Designing a minibinder against a Desulfatiglans response regulator domain

The target is a putative response regulator receiver domain protein from Desulfatiglans: MGEHPSVKVLIVEKSAEISQTLKSILEKRGFDISMEPGAEKGLQLLKEGGVALAFAGSTEEGIPTLELMRKIVMQSPMTSLILISELGNEELHEKAEGYGILGNIRPQAPTDGLDELIDTFDNIHKTLRTRK

The starting design is an 87-residue minibinder: NEDKKKIKEFLKYIEELLEDLEELVEEEDNEELEEIYDEMEDAVNDIRYKVKKEEMSPEEAIIAFARVFRKELIEVSRVLKRLRRRR

Predicted starting complex, target first:
Amino acid sequence: MGEHPSVKVLIVEKSAEISQTLKSILEKRGFDISMEPGAEKGLQLLKEGGVALAFAGSTEEGIPTLELMRKIVMQSPMTSLILISELGNEELHEKAEGYGILGNIRPQAPTDGLDELIDTFDNIHKTLRTRK
Amino acid sequence: NEDKKKIKEFLKYIEELLEDLEELVEEEDNEELEEIYDEMEDAVNDIRYKVKKEEMSPEEAIIAFARVFRKELIEVSRVLKRLRRRR
């Protein structure tokens, strides 16, 4: 991965199929991936610091996705956030955009739009945080 | 306490991002980036003032900072994408 430490990404999602799909794509881009099916352990990892990007989906605890989103923002406000949800565009606009998420991916098609969201994250992170 | 420590660490991170964005504005000499920088700086100052006046709780401040910076950083990415295509 070159001369710099790999960027840490956390996937909070109970579906192993979705998590493994995301991990495969993210690893090809050089990210360091942690996967947690439970929200409690995911939030604990965020508390330890160093997570630059997180995916927030369905959890073993069954917490509503918007509640998990709020907990992640409170625990690690500097972590970029992508939701994994079936929330409609209007609901995302009304309830999620105010927390500054990068976007949302669908559980049934988790790769749709994913590359664009990751490119947005990379552009911000690479340009502003690694230019030194 | 822990909430106040988180706000201080987050503010330090925000100030570092603002410094990096200021350098980028100077390098690109781009009016859109300059406007984004100005809006972010104004929002940070407003939130800091409201926290000092106890008009905003630590939790509200963290959310407000996160909203401002995450939204504006997406706009930075859009501008950079356009500038890169023109080069």
């Amino acid at each position: 991965m070159g001369e710099h430490p790999s960027v840490k990404v956390l996937i909070v999602e109970k579906s192993a199929e979705i998590s493994q799909t995301l991990k495969s794509i993210l690893e090809k881009r050089g990210f360091d991936i942690s996967m947690e099916p439970g929200a409690e352990k995911g939030l604990q990892l965020l508390k330890e610091g160093g997570v630059a990007l997180a995916f927030a989906g369905s959890t073993e605890e069954g917490i509503p996705t918007l509640e998990l989103m709020r907990k992640i923002v409170m625990q690690s406000p500097m972590t970029s956030l992508i939701l994994i949800s079936e929330l409609g565009n209007e609901e995302l606009h009304e309830k999620a955009e105010g927390y500054g998420i990068l976007g949302n991916i669908r559980p049934q098609a988790p790769t749709d739009g994913l590359d664009e969201l990751i490119d947005t994250f990379d552009n911000i992170h690479k340009t502003l945080r690694t230019r030194k | 306490n822990e909430d106040k420590k988180k706000i201080k660490e987050f503010l330090k991170y925000i100030e570092e991002l603002l410094e990096d964005l200021e350098e980028l504005v100077e390098e690109e000499d781009n009016e859109e980036l300059e406007e984004i920088y100005d809006e972010m700086e104004d929002a940070v100052n407003d939130i800091r003032y409201k926290v000092k006046k106890e008009e905003m709780s630590p939790e509200e401040a963290i959310i407000a900072f996160a909203r401002v910076f995450r939204k504006e950083l997406i706009e930075v990415s859009r501008v950079l994408k356009r500038l890169r295509r023109r080069r």

The site on the target includes a nonpolar patch at Met74, Pro77 and Met78, the stretch from Gly98 to Leu102, and a helix bearing Asn123, Ile124, Thr127, Leu128 and Arg131. The binder meets it with its first and third helices. All structures and binding effects here are a prediction model's estimates, presumably sensible but never measured. Each variant edits the binder's running best, initially the starting design.

R70A+I74K changes the middle of helix 3, where Arg70 hydrogen-bonds to the target backbone at Pro77, Thr79 and Tyr99, and Ile74 rests on target Leu102. The pair is predicted to be harmless but no improvement, so it is not kept. Ala70 retains only a contact with target Gly100, while Lys74 bonds to the backbone of target Ile101 and Leu102, possibly offsetting the loss.

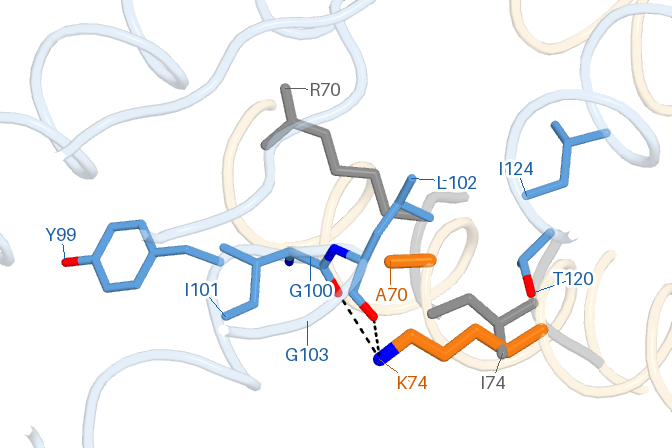
R70A+I74K near target Gly100, Ile101 and Leu102, with old side chains gray, new ones orange and target residues blue. Only one of the repeated predictions is pictured each time, with dashes for its possible hydrogen bonds; the text goes by what most predictions agree on, which may be fewer bonds.

R70I replaces the same backbone-bonding arginine with a branched hydrocarbon. It comes out behind in the prediction, with no reliable placement of the binder. Isoleucine cannot make arginine's hydrogen bonds, but neither can alanine, so that loss is an incomplete explanation.

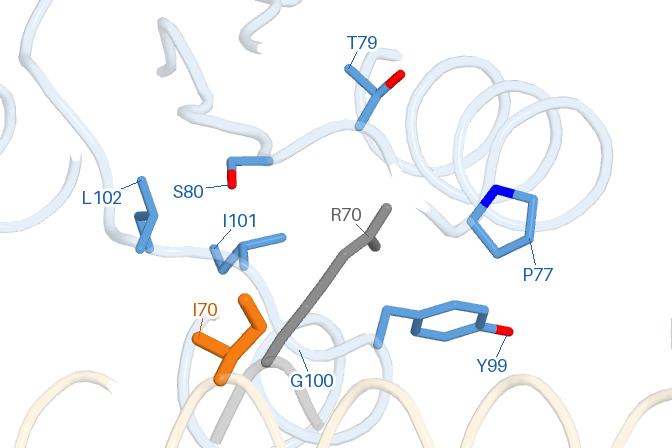
R70I amid target Pro77, Thr79 and Tyr99.

R70I+R84E repeats that edit and reverses the charge of Arg84, which grazes target Asn123. This is predicted to be very harmful, and the binding geometry is uncertain. The larger drop suggests that Glu84 adds a penalty, at least alongside Ile70.

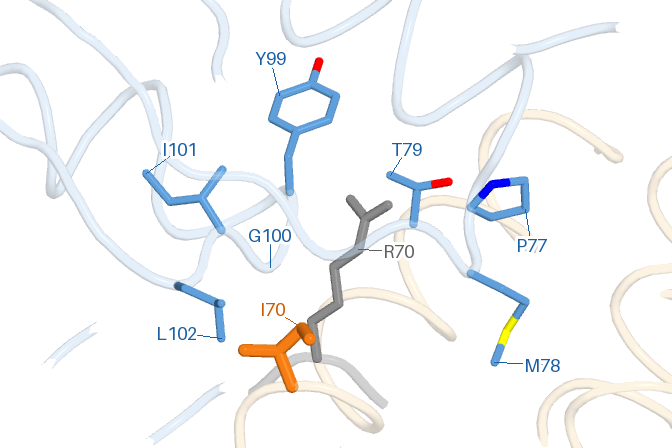
R70I, from R70I+R84E, beside target Pro77, Met78 and Thr79.

E9K+E27K reverses two charges on helix 1. Glu9 has no lasting target contact, and Glu27 forms a salt bridge with target Arg131. The prediction hardly moves. Neither lysine engages the target, but binder Asp20 now pairs with that arginine, which may compensate.

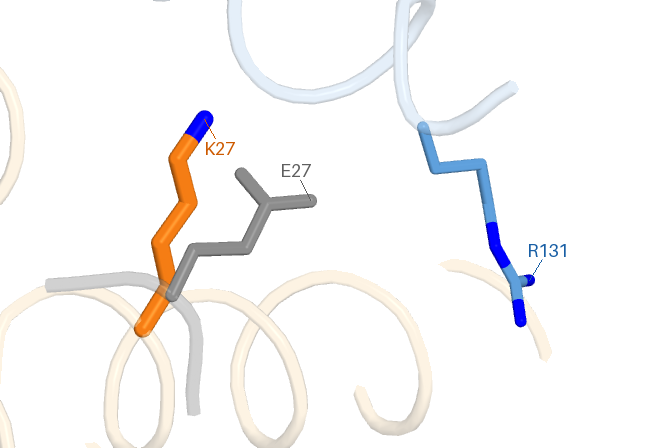
E27K and target Arg131.

E59N+K81Q alters Glu59, which lies against target Met74, and Lys81, which brushes target Asn123. The variant comes out level in the prediction. Both amides preserve those contacts, suggesting that neither contact needs a charge.

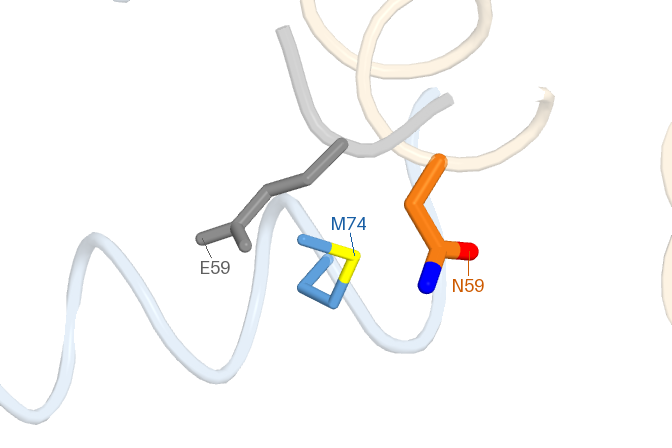
E59N next to target Met74.

R70W puts a large aromatic ring in place of the arginine and its backbone bonds. It is predicted to be harmless, without a gain. Trp70 still bonds to the backbone of target Pro77 and spreads over target Met78, Thr79, Ser80, Gly100 and Ile124, perhaps trading polar contacts for packing.

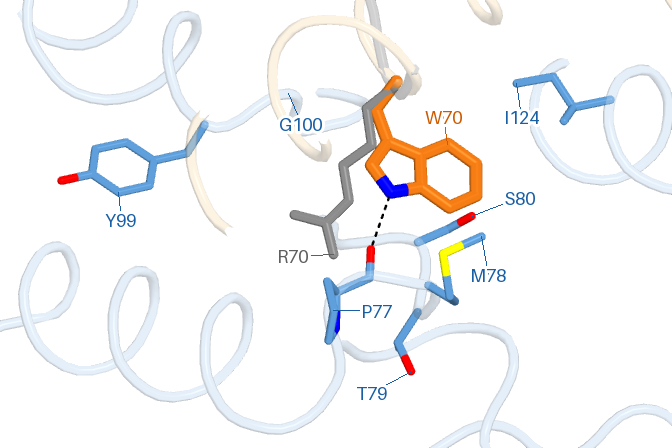
R70W among target Pro77, Met78, Gly100 and Ile124.

I63N+A66V edits Ile63, which touches target Met74 and Tyr99, and Ala66, which only just reaches target Val73 and Pro77. Predicted binding is about unchanged. Asn63 loses the tyrosine contact while Val66 sits more snugly against the valine and proline, so the effects may cancel.

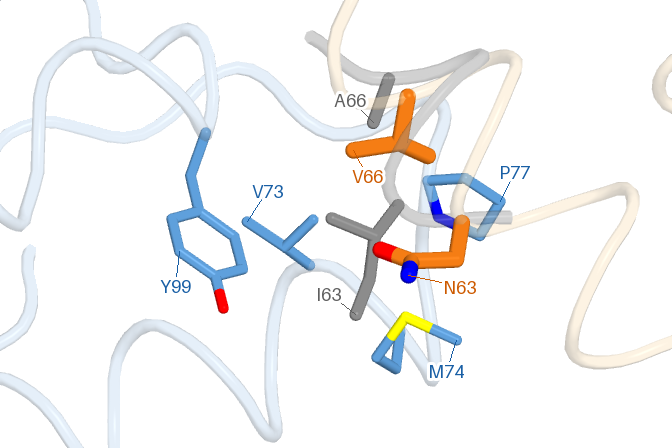
I63N+A66V facing target Val73, Met74, Pro77 and Tyr99.

E2D shortens Glu2, which has no consistent partner on the target. The predicted effect is neutral. Asp2 also stays out of the interface, which probably explains why.

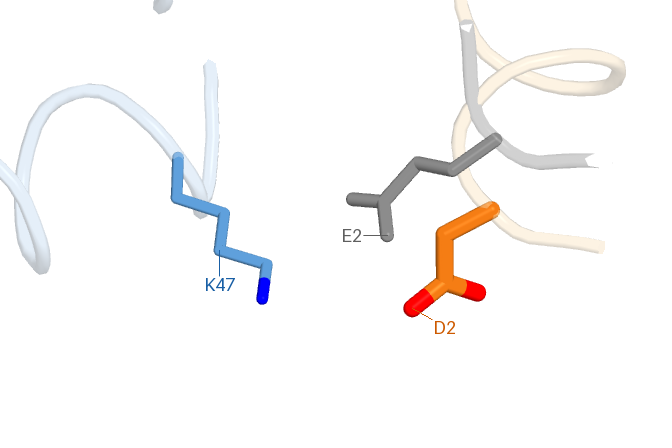
E2D shown with target Lys47.

E59F sets an aromatic ring where Glu59 meets target Met74. The edit is predicted to destabilize the complex. No dependable arrangement emerges, so contacts cannot explain why a ring, often a good partner for methionine, fares poorly here.

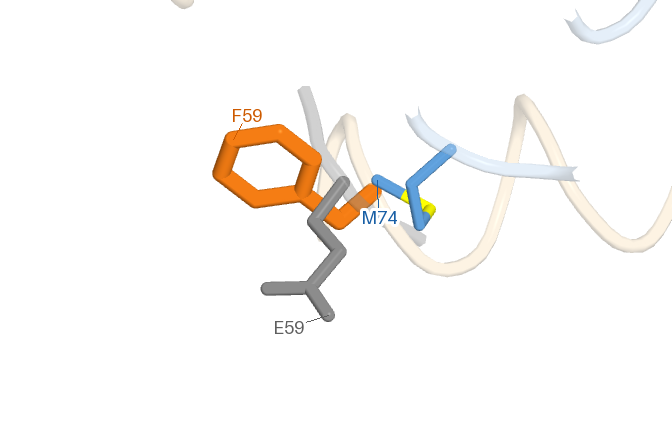
E59F beside target Met74.

L73I reshapes Leu73, which nestles against target Ile124 and Leu128. It ties with the running best in the prediction. Ile73 keeps only the first contact, apparently enough for a similarly nonpolar residue.

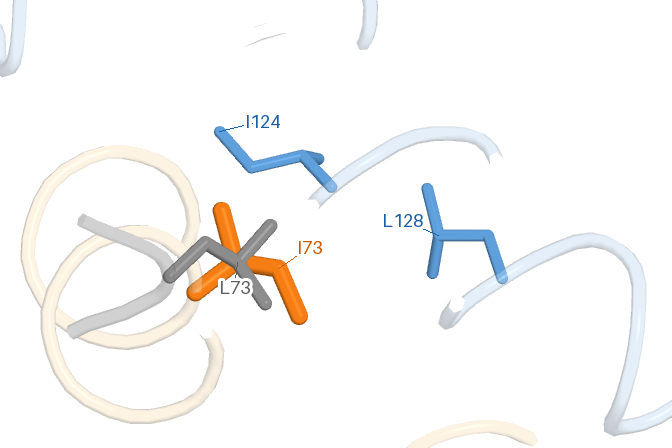
L73I with target Ile124 and Leu128.

E59I+R70S replaces both the glutamate on target Met74 and the arginine bonded to the target's loops. The pair comes out behind in the prediction. The binder's position is unresolved, and neither edit can be blamed separately.

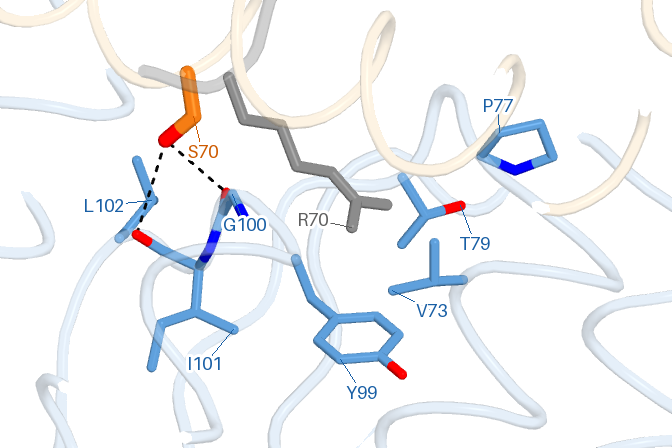
R70S near target Pro77, Thr79 and Tyr99.

E27A removes the glutamate that pairs with target Arg131. This is predicted to be harmless. Ala27 makes no steady contact, again suggesting that this salt bridge contributes little.

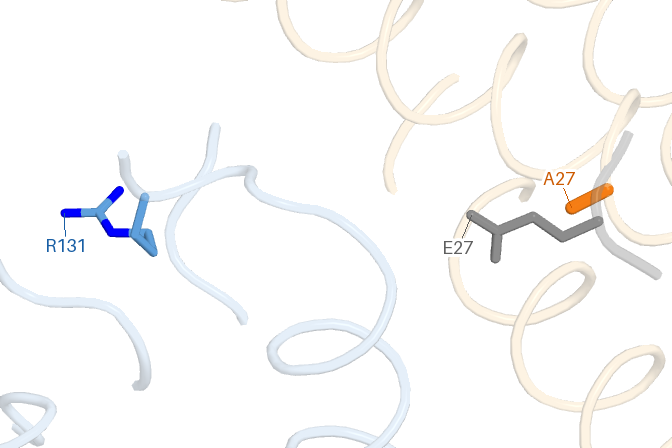
E27A opposite target Arg131.

S77N enlarges Ser77, a hydrogen-bond partner of target Asn123. The prediction is essentially the same. Asn77 still bonds to that residue and also touches target Ile124, with no evident net benefit. The starting design remains the running best.

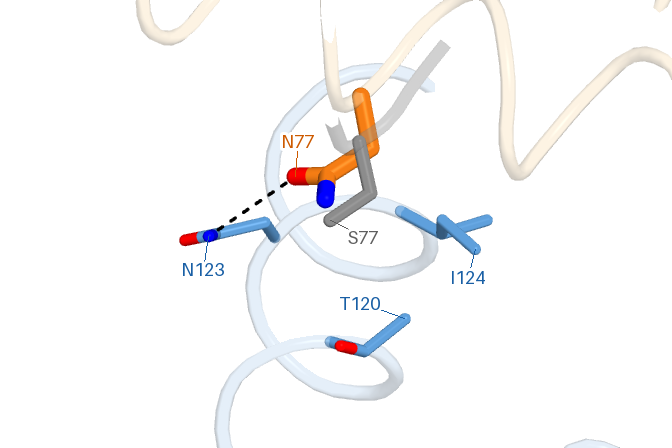
S77N beside target Asn123 and Ile124.

R70V exchanges the arginine and its bonds to the target backbone for a small branched side chain. It comes out even in the prediction. Val70 lies against target Gly100 and Leu102. Those bonds thus appear dispensable, although the contacts do not reveal why valine is tolerated and isoleucine is not.

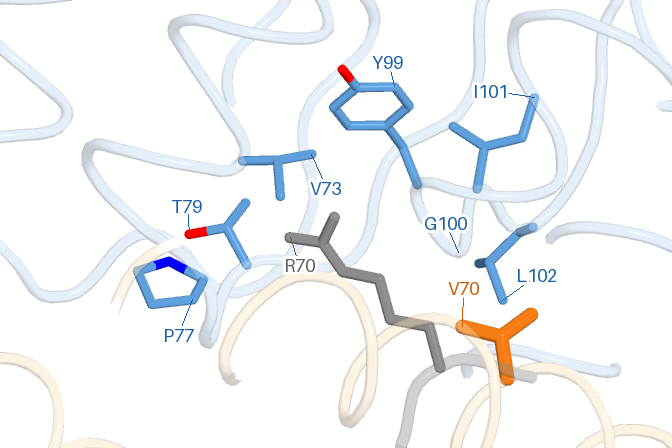
R70V near target Gly100 and Leu102.

A66E+I74T makes two nonpolar positions polar: Ala66, at the edge of target Val73 and Pro77, and Ile74, on target Leu102. The variant falls far behind in the prediction and yields no trustworthy structure of the complex. Burying a carboxylate against nonpolar residues is a plausible cause, but Thr74 may contribute.

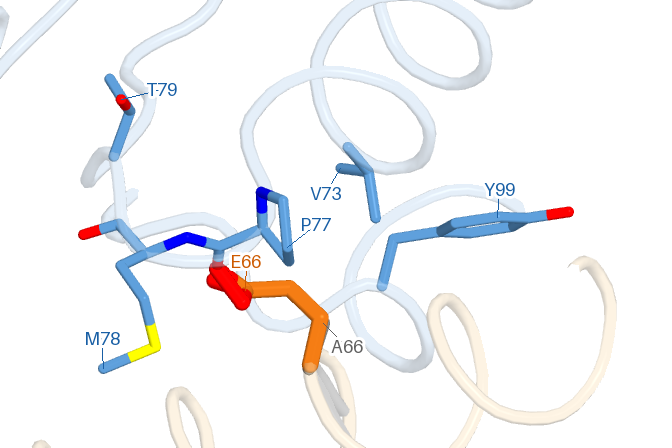
A66E facing target Val73, Pro77 and Met78.

D20W+S77T replaces Asp20, salt-bridged to target Lys132, and Ser77, hydrogen-bonded to target Asn123. Together they are predicted to stabilize the complex, and this becomes the running best. Trp20 leans on target Thr127 and Arg131, Thr77 fits against target Asn123 and Ile124, and binder Tyr13 also reaches target Arg131. Broader packing along this target helix probably outweighs the lost polar bonds, though the credit cannot be divided.

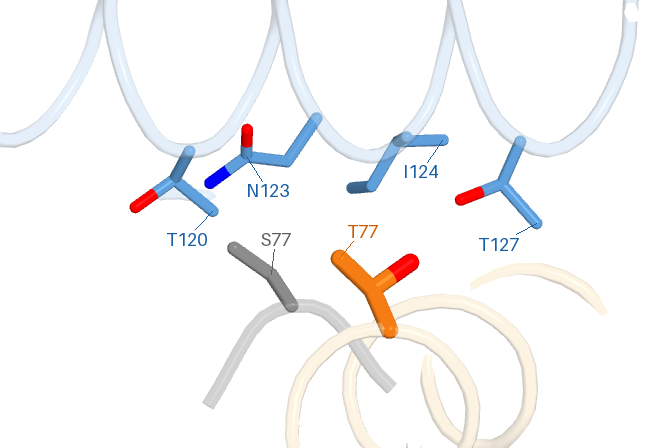
S77T alongside target Asn123, Ile124 and Thr127.

K6E+R67P changes Lys6, which in the running best bonds to target Gln75, and Arg67, which covers target Gly98 and Tyr99. The pair is predicted to be severely harmful and is dropped. The binder has no clear docking position. Proline likely disrupts helix 3, and glutamate cannot donate lysine's hydrogen bonds, so either edit could be responsible.

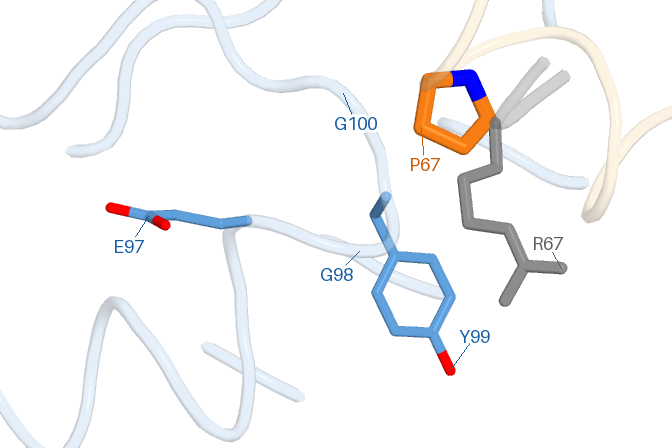
R67P by target Gly98 and Tyr99.

I74R puts a long, charged side chain where Ile74 touches target Leu102. It comes out ahead in the prediction and joins D20W+S77T in the running best. Arg74 lies against target Ile124 instead. Its flexible stem may supply packing while its charged tip stays solvated.

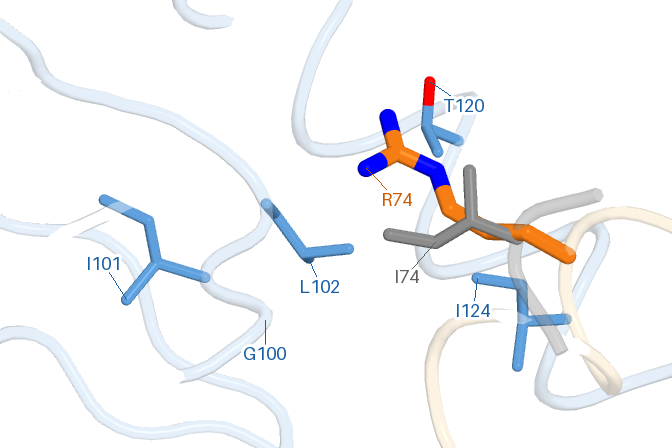
I74R with target Leu102 and Ile124.

R70H substitutes a compact ring for the arginine still bonded to the backbone of target Pro77, Thr79 and Tyr99. The edit is predicted to be helpful and is kept. His70 retains the bond to target Pro77 and touches target Met78 and Gly100, while binder Lys6 bonds to the backbone of target Met74. Histidine may combine bonding and packing at a suitable size. Tryptophan makes similar contacts without a gain, but in the starting design, so the comparison is imperfect.

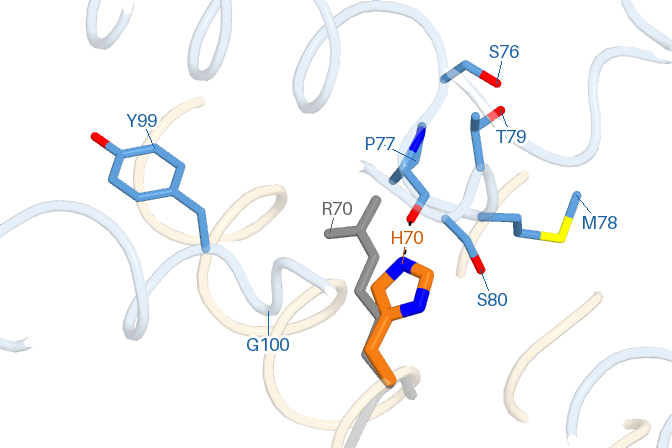
R70H among target Pro77, Met78 and Gly100.

The best design overall carries D20W+R70H+I74R+S77T and comes out far ahead of the start, with a confidently predicted interface: NEDKKKIKEFLKYIEELLEWLEELVEEEDNEELEEIYDEMEDAVNDIRYKVKKEEMSPEEAIIAFARVFHKELREVTRVLKRLRRRR

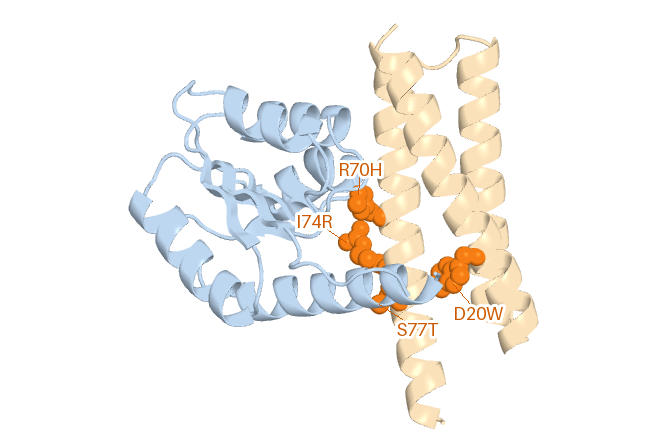
The final complex, with the target pale blue, the binder pale orange and the side chains changed by D20W+R70H+I74R+S77T as orange spheres.

The predictions favor a binder that covers the target's Met74, Pro77 and Met78 patch with nonpolar and aromatic side chains, here Phe10, Tyr13, Ile62, Ile63, Ala66 and Phe69. Along the target helix from Asn123 to Arg131, they favor packing by binder Trp20 and Thr77, introduced together, plus an aliphatic residue at binder position 73. The salt bridge from binder Glu27 appears optional. Exposed target backbone suits hydrogen-bond donors: in the final model, binder Lys6, His70 and Arg74 reach target Met74, Pro77 and Ile101, respectively. Binder position 59 seems best left polar, and its glutamate ends up paired with the target's own Arg70.

In the binder, the predictions disfavor isoleucine at 70 and phenylalanine at 59. Glutamate at 6, 66 or 84, proline at 67, threonine at 74 and the combination E59I+R70S also look best avoided, though that evidence comes only from paired edits.